The starting design is a 74-residue helical minibinder that lies against a Ref family recombination enhancement nuclease from Xanthomonadaceae, mainly by way of its third helix. Every complex described here is a computed model, so the structures and the binding outcomes drawn from them are predictions, not measurements.

Target (possibly a single domain of the protein): MKRGRSTGNQTVEEAAWIRDVKKIGCLCCMAKGYRWDEDGPLAEAHHLLSGGIRRGHLFTVGLCAWHHRGVKAVDGWSIPMHRRKLGPSLMDGSVTFRAAFGDDESLLGWQRELVKAHRRAAA

Starting binder: EREERNMRQFLAALRADPELMAAGRELARRAGFDPDNEEYVAIVTQMMFAANGGGDAPAEEQIRRFREWLRRSQ

Predicted complex (target, then binder):
């Protein structure tokens, strides 16, 4: 959680969602056939927007530092290698990103199905 | 609802085709998911073959892409 300006408190349900989103891992890495362990790139909670405003903590998807912020996430890989192996980041532009991975509603839909499956497996 | 329906259709197709299911289990295993959890298998496989078709590619198209991929990888 970032230090600094806070945009809200989390309910128990929201905290559980964010925890599961991060534990499942980056959706876009998975779409490229990569999943990382504790030593690899971790998923960050990317908050989806509506009209430029965050929709809330339940409207988040897991993206690694490359897909989310366009920075190096995998040790030893150059930025071009990230783009070549993992596809575009959000910083490469929303049109390019959507063409590669789908729009926000598609990503949220897959995230929701993965969280459901994750929770059933843990029960 | 649409995502859940697509997942159910995809999973049903995997269950009807043992070779396709075996390939899906291997993709899930390589992506770090339990290959015995058929829901994970369906979701992960769908993500790999739906992403370039936009957010609402129908399950039939996803299955076709997966079968073609499997044929080419043999």
């Amino acid at each position: 959680m970032k230090r600094g300006r806070s945009t809200g408190n989390q309910t128990v349900e929201e905290a559980a969602w964010i925890r599961d989103v991060k534990k499942i891992g980056c959706l876009c890495c998975m779409a490229k056939g990569y999943r990382w362990d504790e030593d690899g790139p971790l998923a960050e909670a990317h908050h989806l927007l509506s009209g430029g405003i965050r929709r809330g903590h339940l409207f988040t998807v897991g993206l690694c530092a490359w897909h989310h912020r366009g920075v190096k996430a995998v040790d030893g890989w150059s930025i071009p290698m990230h783009r070549r192996k993992l596809g575009p980041s959000l910083m490469d532009g929303s049109v390019t990103f959507r063409a590669a991975f789908g729009d926000d509603e598609s990503l949220l839909g897959w995230q929701r199905e993965l969280v459901k499956a994750h929770r059933r497996a843990a029960a | 609802e649409r995502e859940e329906r697509n997942m159910r259709q995809f999973l049903a197709a995997l269950r009807a085709d043992p070779e396709l299911m075996a390939a899906g289990r291997e993709l899930a295993r390589r992506a770090g998911f339990d290959p015995d959890n058929e829901e994970y298998v369906a979701i992960v496989t769908q993500m790999m073959f739906a992403a370039n078709g936009g957010g609402d590619a129908p399950a039939e198209e996803q299955i076709r892409r997966f079968r073609e991929w499997l044929r080419r990888s043999q």

I label target residues as such, and all others belong to the binder. On helix 3, I43, M47, M48 and A50 cover a hydrophobic patch made of target L27, A31, W110 and L114, while Y40 rests on target A117 and H118. E39 forms a salt bridge with target R120, as does E4 of helix 1 with target K116. Each mutant is built on the baseline, meaning the best design so far, and compared with it.

The first change is Q46M, at a helix 3 glutamine with no lasting target contact. In this binder, it leaves predicted binding about the same. M46 does settle against target W110, as does E3, but A50 comes off that ring, so the gains and loss may cancel. The starting design remains the baseline.

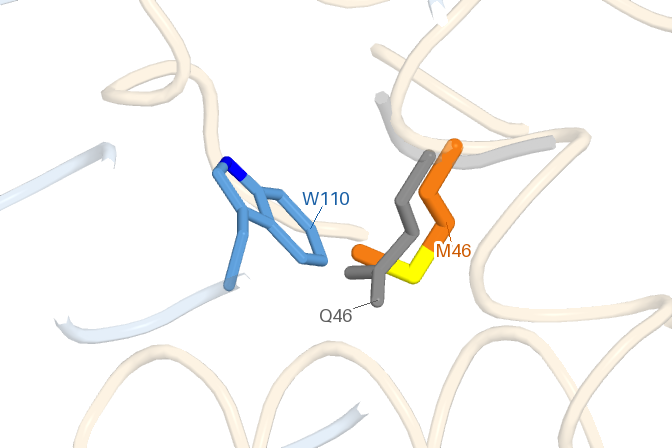
Q46M beside target W110, with the old side chain gray, the new one orange and target residues blue. Only one of the repeated predictions is pictured each time, with dashes for its possible hydrogen bonds; the discussion ignores those that don't recur across predictions.

Next come E3M and N52A. E3 on helix 1 leans on target G109, while N52 on helix 3 has no regular partner. When both are applied, predicted binding strengthens, and this mutant becomes the baseline. M3 spreads over target S106, G109 and W110, Q46 gains a hydrogen bond to that tryptophan, and A52 stays unengaged. Methionine plausibly suits this uncharged surface better than a carboxylate, though neither change is tested alone.

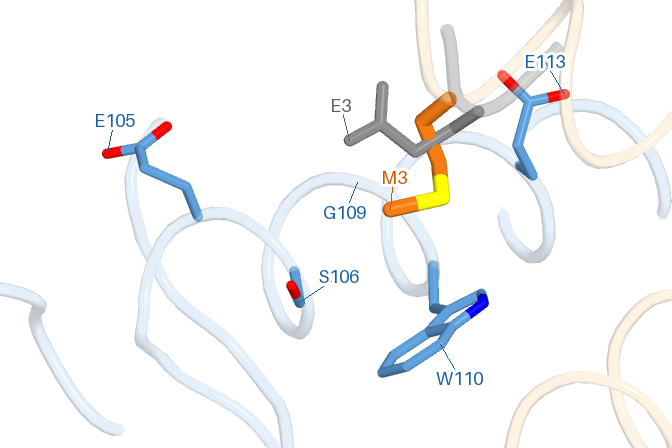
E3M with target S106, G109, W110 and E113.

E4S and E39Q replace the glutamates paired with target K116 and R120. E4 also lies against the like-charged target E113. For this mutant, computed binding is lower. S4 hydrogen-bonds to target E113, and Q39 to target R120 while touching target A117. These neutral contacts apparently fail to make up for the salt bridges, and the glutamates stay.

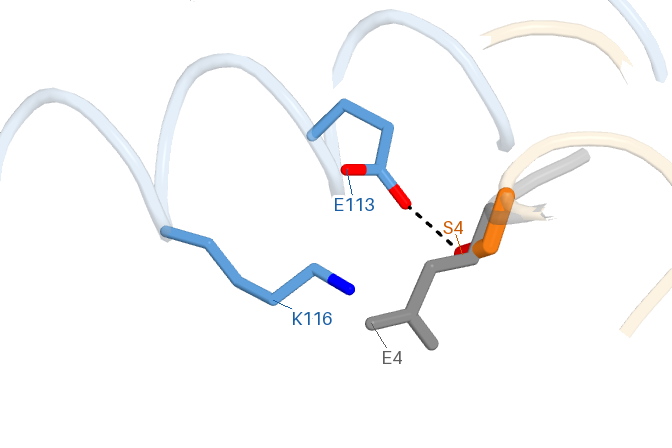
E4S near target E113 and K116.

Q46M now returns alongside G53S, also on helix 3. Q46 is hydrogen-bonded to target W110, and G53 has no stable contact. Incorporating the pair is predicted to boost affinity, so both carry forward. M46 lies on target W110, while S53 finds no partner. Serine might steady the helix end better than glycine, or methionine might work better now that M3 is present. The earlier Q46M test used a different background and cannot settle this.

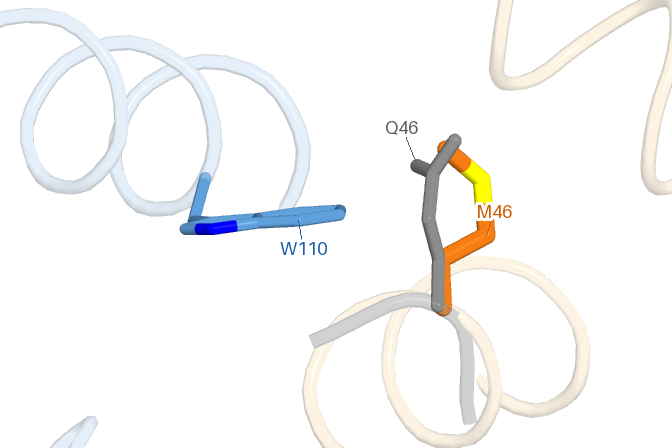
Q46M next to target W110.

I43V and M48L alter the hydrophobic face of helix 3, where I43 meets target E113 and L114 and M48 meets target A31. The result to note is that modelled binding goes down, so neither is kept. The new residues have the same partners as the old, leaving the drop unexplained by contacts. Shorter side chains may simply fit less snugly.

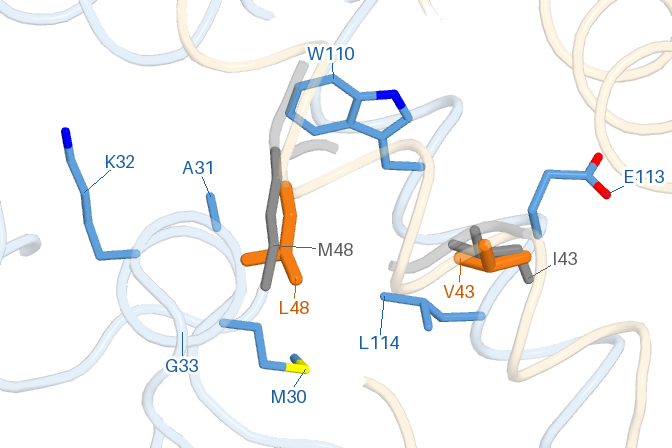
I43V and M48L with target M30, A31, W110, E113 and L114.

A28V changes a helix 2 residue with no persistent target contact, and Q62N a helix 4 residue that grazes target W110. With these changes, the complex is expected to form more readily, and both join the baseline. Neither new residue holds on to the target, and E39 loses some packing against target R120. The contacts don't account for the gain, which could arise within the binder's own fold.

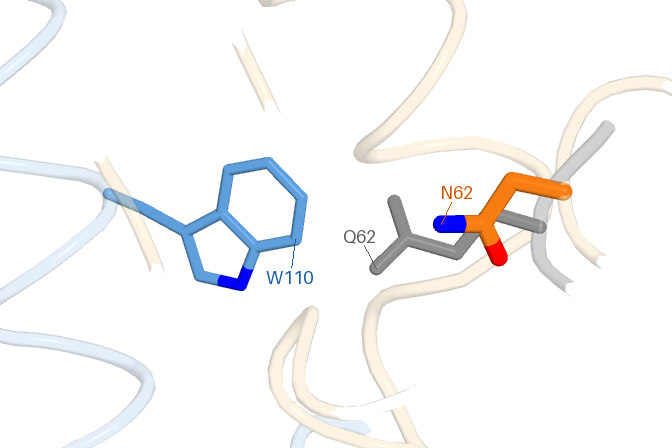
Q62N and target W110.

A51V enlarges a helix 3 alanine that sits against target F101. In this binder, it boosts predicted binding and is carried forward. V51 reaches target A31, F101 and W110, and its backbone hydrogen-bonds to the tryptophan. Nearby, M47 picks up target A31 and A52 picks up target F101. As the only change, valine earns the credit, probably because its extra methyl groups fill a hydrophobic gap.

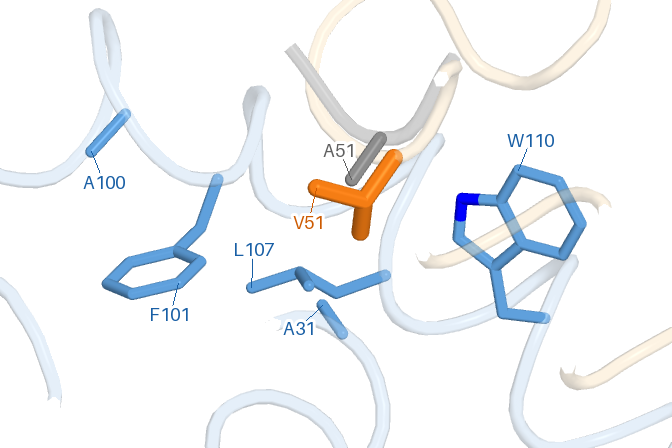
A51V among target A31, A100, F101, L107 and W110.

G32Y and A50V alter a loop glycine that brushes target R35 and a helix 3 alanine that brushes target W110. When they are applied, binding is predicted to weaken sharply, and the baseline stands. Yet Y32 lies on target M30 and W36, and V50 on target W110. The added contact may come at the price of strain, since glycine allows unusual loop geometry and alanine suits a helix better than valine.

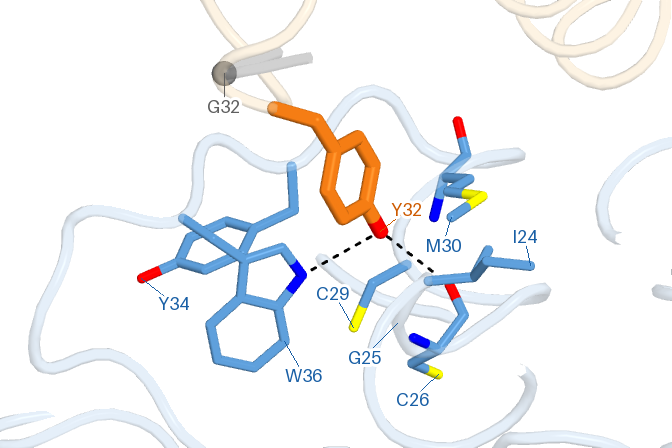
G32Y with target I24, M30, Y34 and W36.

Y40E and I43H both fall on helix 3. Y40 covers target L114, A117 and H118, and I43 covers target W110, E113 and L114. For this pair, predicted binding is far lower, and it is dropped. The mutant cannot be placed reliably on the target, so its contacts are unknown. Putting polar groups over largely hydrophobic surface is a likely cause.

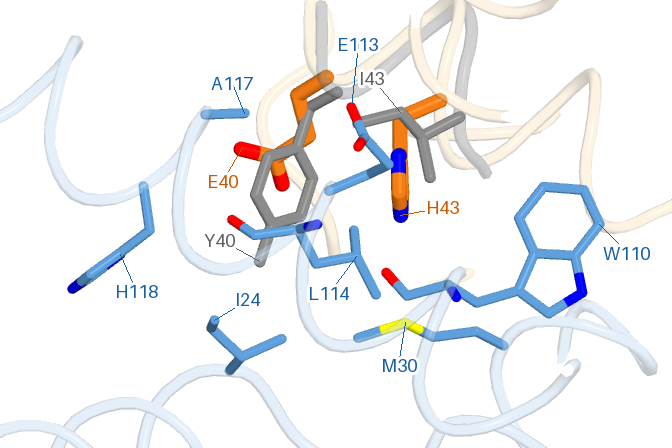
Y40E and I43H, laid onto the baseline's pose, near target W110, E113, L114, A117 and H118.

A52Y puts an aromatic ring where alanine touches target F101. Incorporating it is expected to reduce affinity greatly, so alanine stays. Y52 makes no lasting contact, and V51 loses both its packing and its hydrogen bond with target W110. Tyrosine is probably too large for this spot and shifts the end of helix 3.

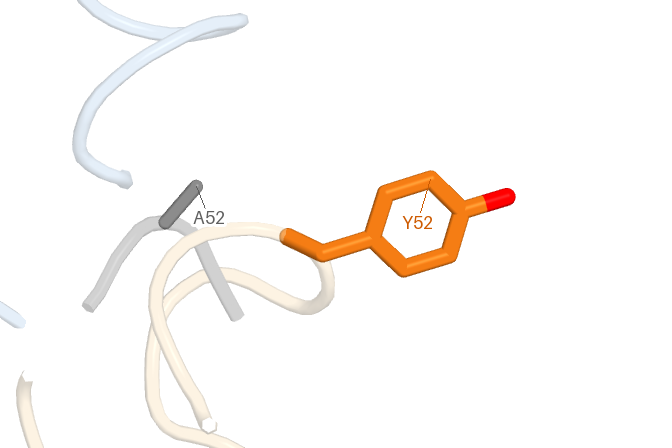
A52Y, with the old binder laid onto the new pose and no target residue near enough to draw.

I43L and M46F change residues that share target W110, with I43 also touching target E113 and L114. Here computed binding goes down a long way, and neither is kept. L43 lets go of the tryptophan and F46 only skims it. The V51 hydrogen bond and the A52 contact with target F101 vanish too, suggesting that shape matters here as well as hydrophobicity.

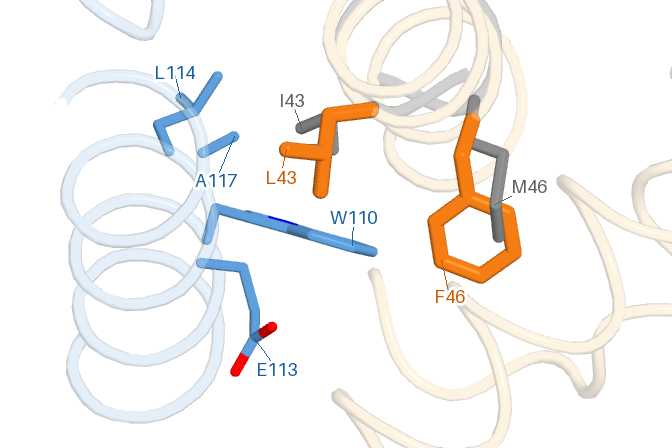
I43L and M46F with target W110, E113, L114 and A117.

E4R and G54R introduce arginines. E4 lies on target E113 and pairs with target K116, while the loop backbone at G54 hydrogen-bonds to target S106. With these changes, the complex is predicted to form much less readily, so the baseline holds. R4 pairs with target E113 but faces the positive target K116, and R54 merely grazes target G102 and S106. V51 also loses much of its hold. Either charge repulsion or a disturbed loop could be responsible.

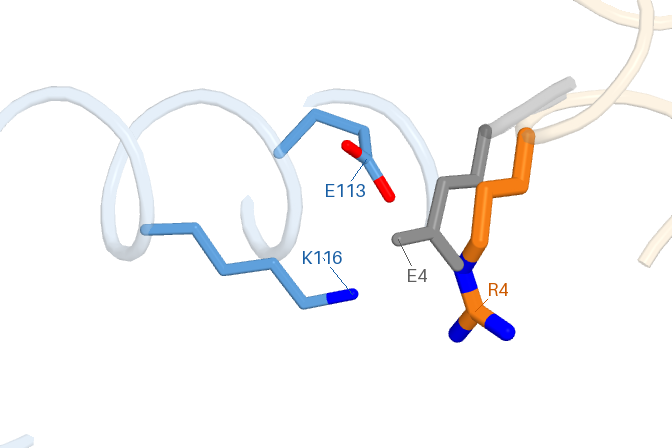
E4R with target E113 and K116.

E39F replaces the helix 3 glutamate that forms a salt bridge with target R120. In this binder, it reduces modelled binding steeply and is discarded. F39 rests against the arginine but cannot balance its charge, and farther along the helix M47, V51 and A52 all lose contacts. Together with the earlier mutant containing E39Q, this suggests that the negative charge itself matters.

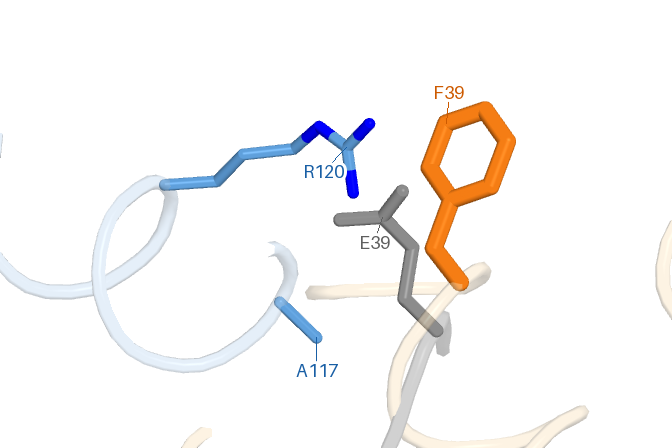
E39F beside target A117 and R120.

M7R and A31Y change a helix 1 methionine that just reaches target E113 and a helix 2 alanine resting on target G33. When both are applied, predicted binding weakens greatly, and neither carries forward. R7 forms a salt bridge with target E113 but nears the positive target R120. Y31 lies against target M30 and Y34 and hydrogen-bonds to their backbone. Repulsion, plus lost packing at E4 and A52, may outweigh those additions.

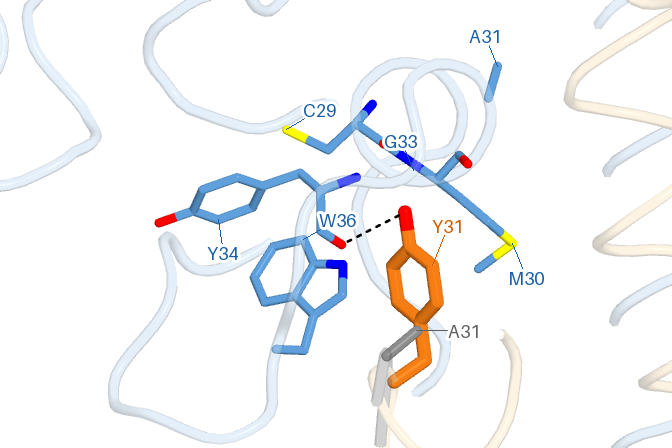
A31Y near target M30, G33, Y34 and W36, with the old binder laid onto the new pose.

F33I is combined with I43L. F33 reaches from a loop to target M30, and I43 sits on target W110, E113 and L114. For this mutant, expected binding is lower, so the baseline is unchanged. L43 keeps the same partners, and I33 adds target R35 to target M30. The contacts offer no clear explanation, although every mutant so far that replaces I43 has lost ground.

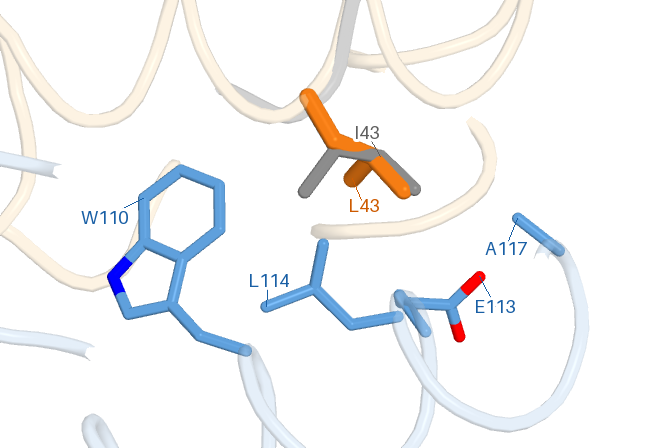
I43L against target W110, E113, L114 and A117.

M3R swaps the helix 1 methionine lying across target S106, G109, W110 and E113. Incorporating it is predicted to reduce affinity, and methionine stays. R3 still touches target S106 and G109 and hydrogen-bonds to the serine, but it leaves target W110 and E113. A polar bond seems a poor trade for nonpolar contact with the tryptophan.

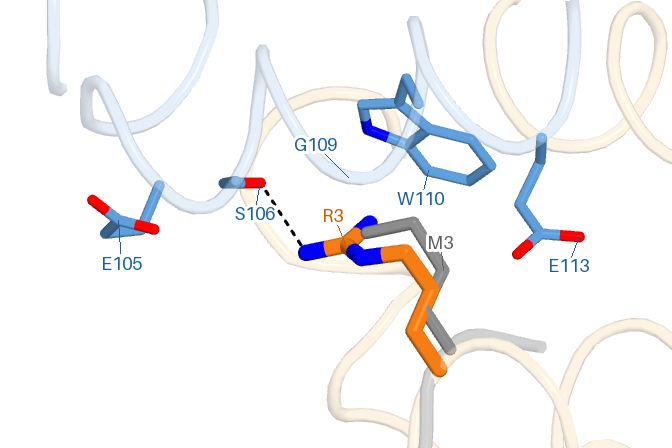
M3R with target S106, G109, W110 and E113.

M3E restores the original glutamate in place of that same methionine, while F33L changes the loop residue on target M30. Note that predicted binding goes down sharply, so both are set aside. E3 has no lasting contact and I43 slips off target W110, although L33 touches target I24 and M30. This fits a preference for an uncharged residue at position 3, but F33L may share the blame.

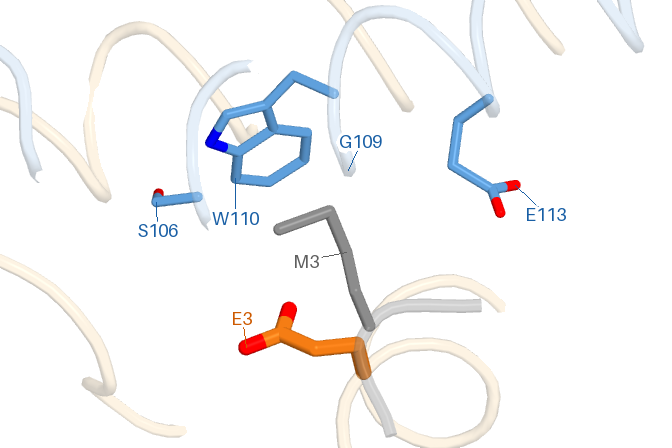
M3E near target S106, G109, W110 and E113.

A50L and G55E alter a helix 3 alanine and a loop glycine, each in glancing contact with target W110. With these changes, the modelled complex forms much less readily, and the baseline stays. L50 still only skims the ring and E55 has no regular partner. V51 loses its hydrogen bond and A52 leaves target F101, so larger residues here may unseat the helix end.

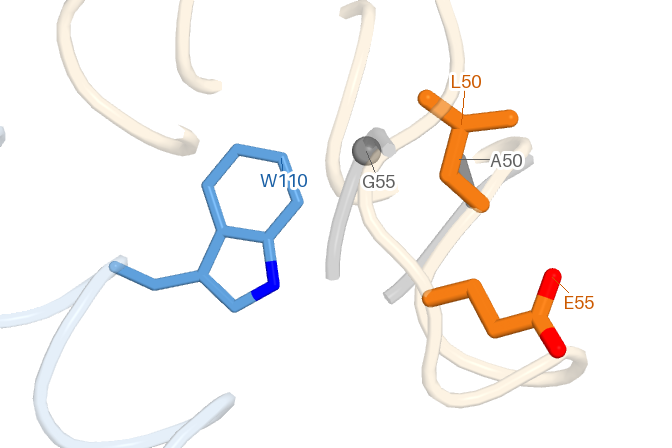
A50L and G55E around target W110.

A31K and G32A sit where helix 2 runs into a loop, with binder A31 on target G33 and G32 lightly touching target R35. In this binder, they reduce predicted binding by a large margin and are not kept. K31 lies along target G33 and R35 and hydrogen-bonds to the glycine's backbone. A32 still grazes target R35, but M47 loses target M30. As with G32Y, removing glycine may distort the turn, though neither mutant isolates that effect.

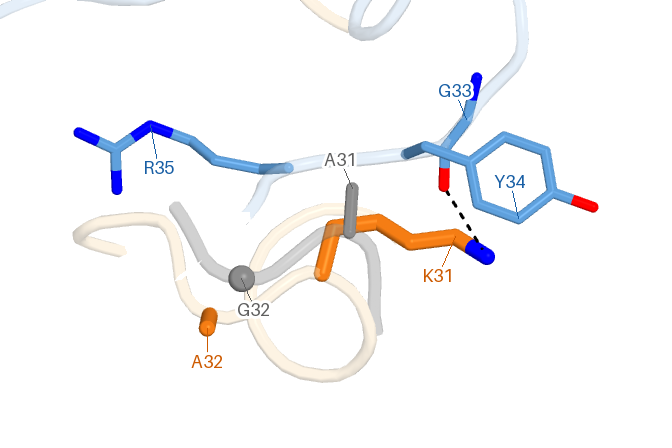
A31K and G32A with target G33, Y34 and R35.

The best design overall carries E3M, A28V, Q46M, A51V, N52A, G53S and Q62N. It is predicted to bind far better than the start, and its interface is modelled with confidence.

Final binder: ERMERNMRQFLAALRADPELMAAGRELVRRAGFDPDNEEYVAIVTMMMFAVASGGDAPAEENIRRFREWLRRSQ

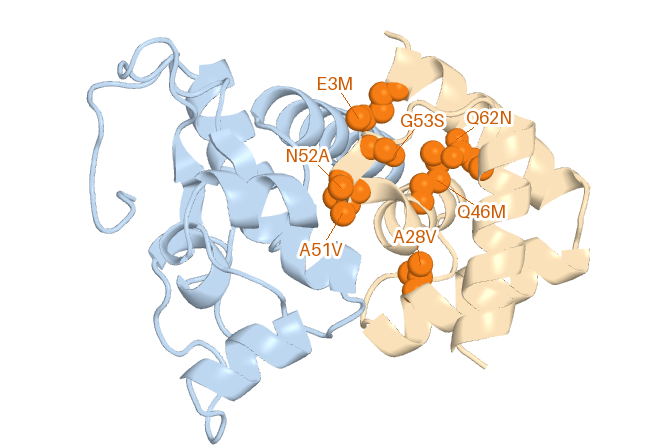
The whole final complex, with the target pale blue, the binder pale orange and side chains that differ from the start as orange spheres.

For this target, the predictions favor a closely fitted hydrophobic helix face over target W110, L114 and F101, extending to target L27, M30 and A31. Y40, I43, M46, M47 and V51 carry that face, with flexible methionines and branched side chains surrounding the tryptophan. Single changes give the clearest support to valine at 51, a small residue at 52, methionine over arginine at 3, and glutamate at 39 opposite target R120. Paired changes point less firmly to isoleucine at 43, tyrosine at 40, glutamate at 4 opposite target K116, alanines at 31 and 50, and glycines at 32, 54 and 55.

The predictions argue against polar residues in the hydrophobic face, removal of the flanking salt bridges, and bulky side chains at the end of helix 3 or in the loops. Several mutants gain contacts and still fare worse, so check any addition for what it displaces, especially where V51 and A52 meet target W110 and F101.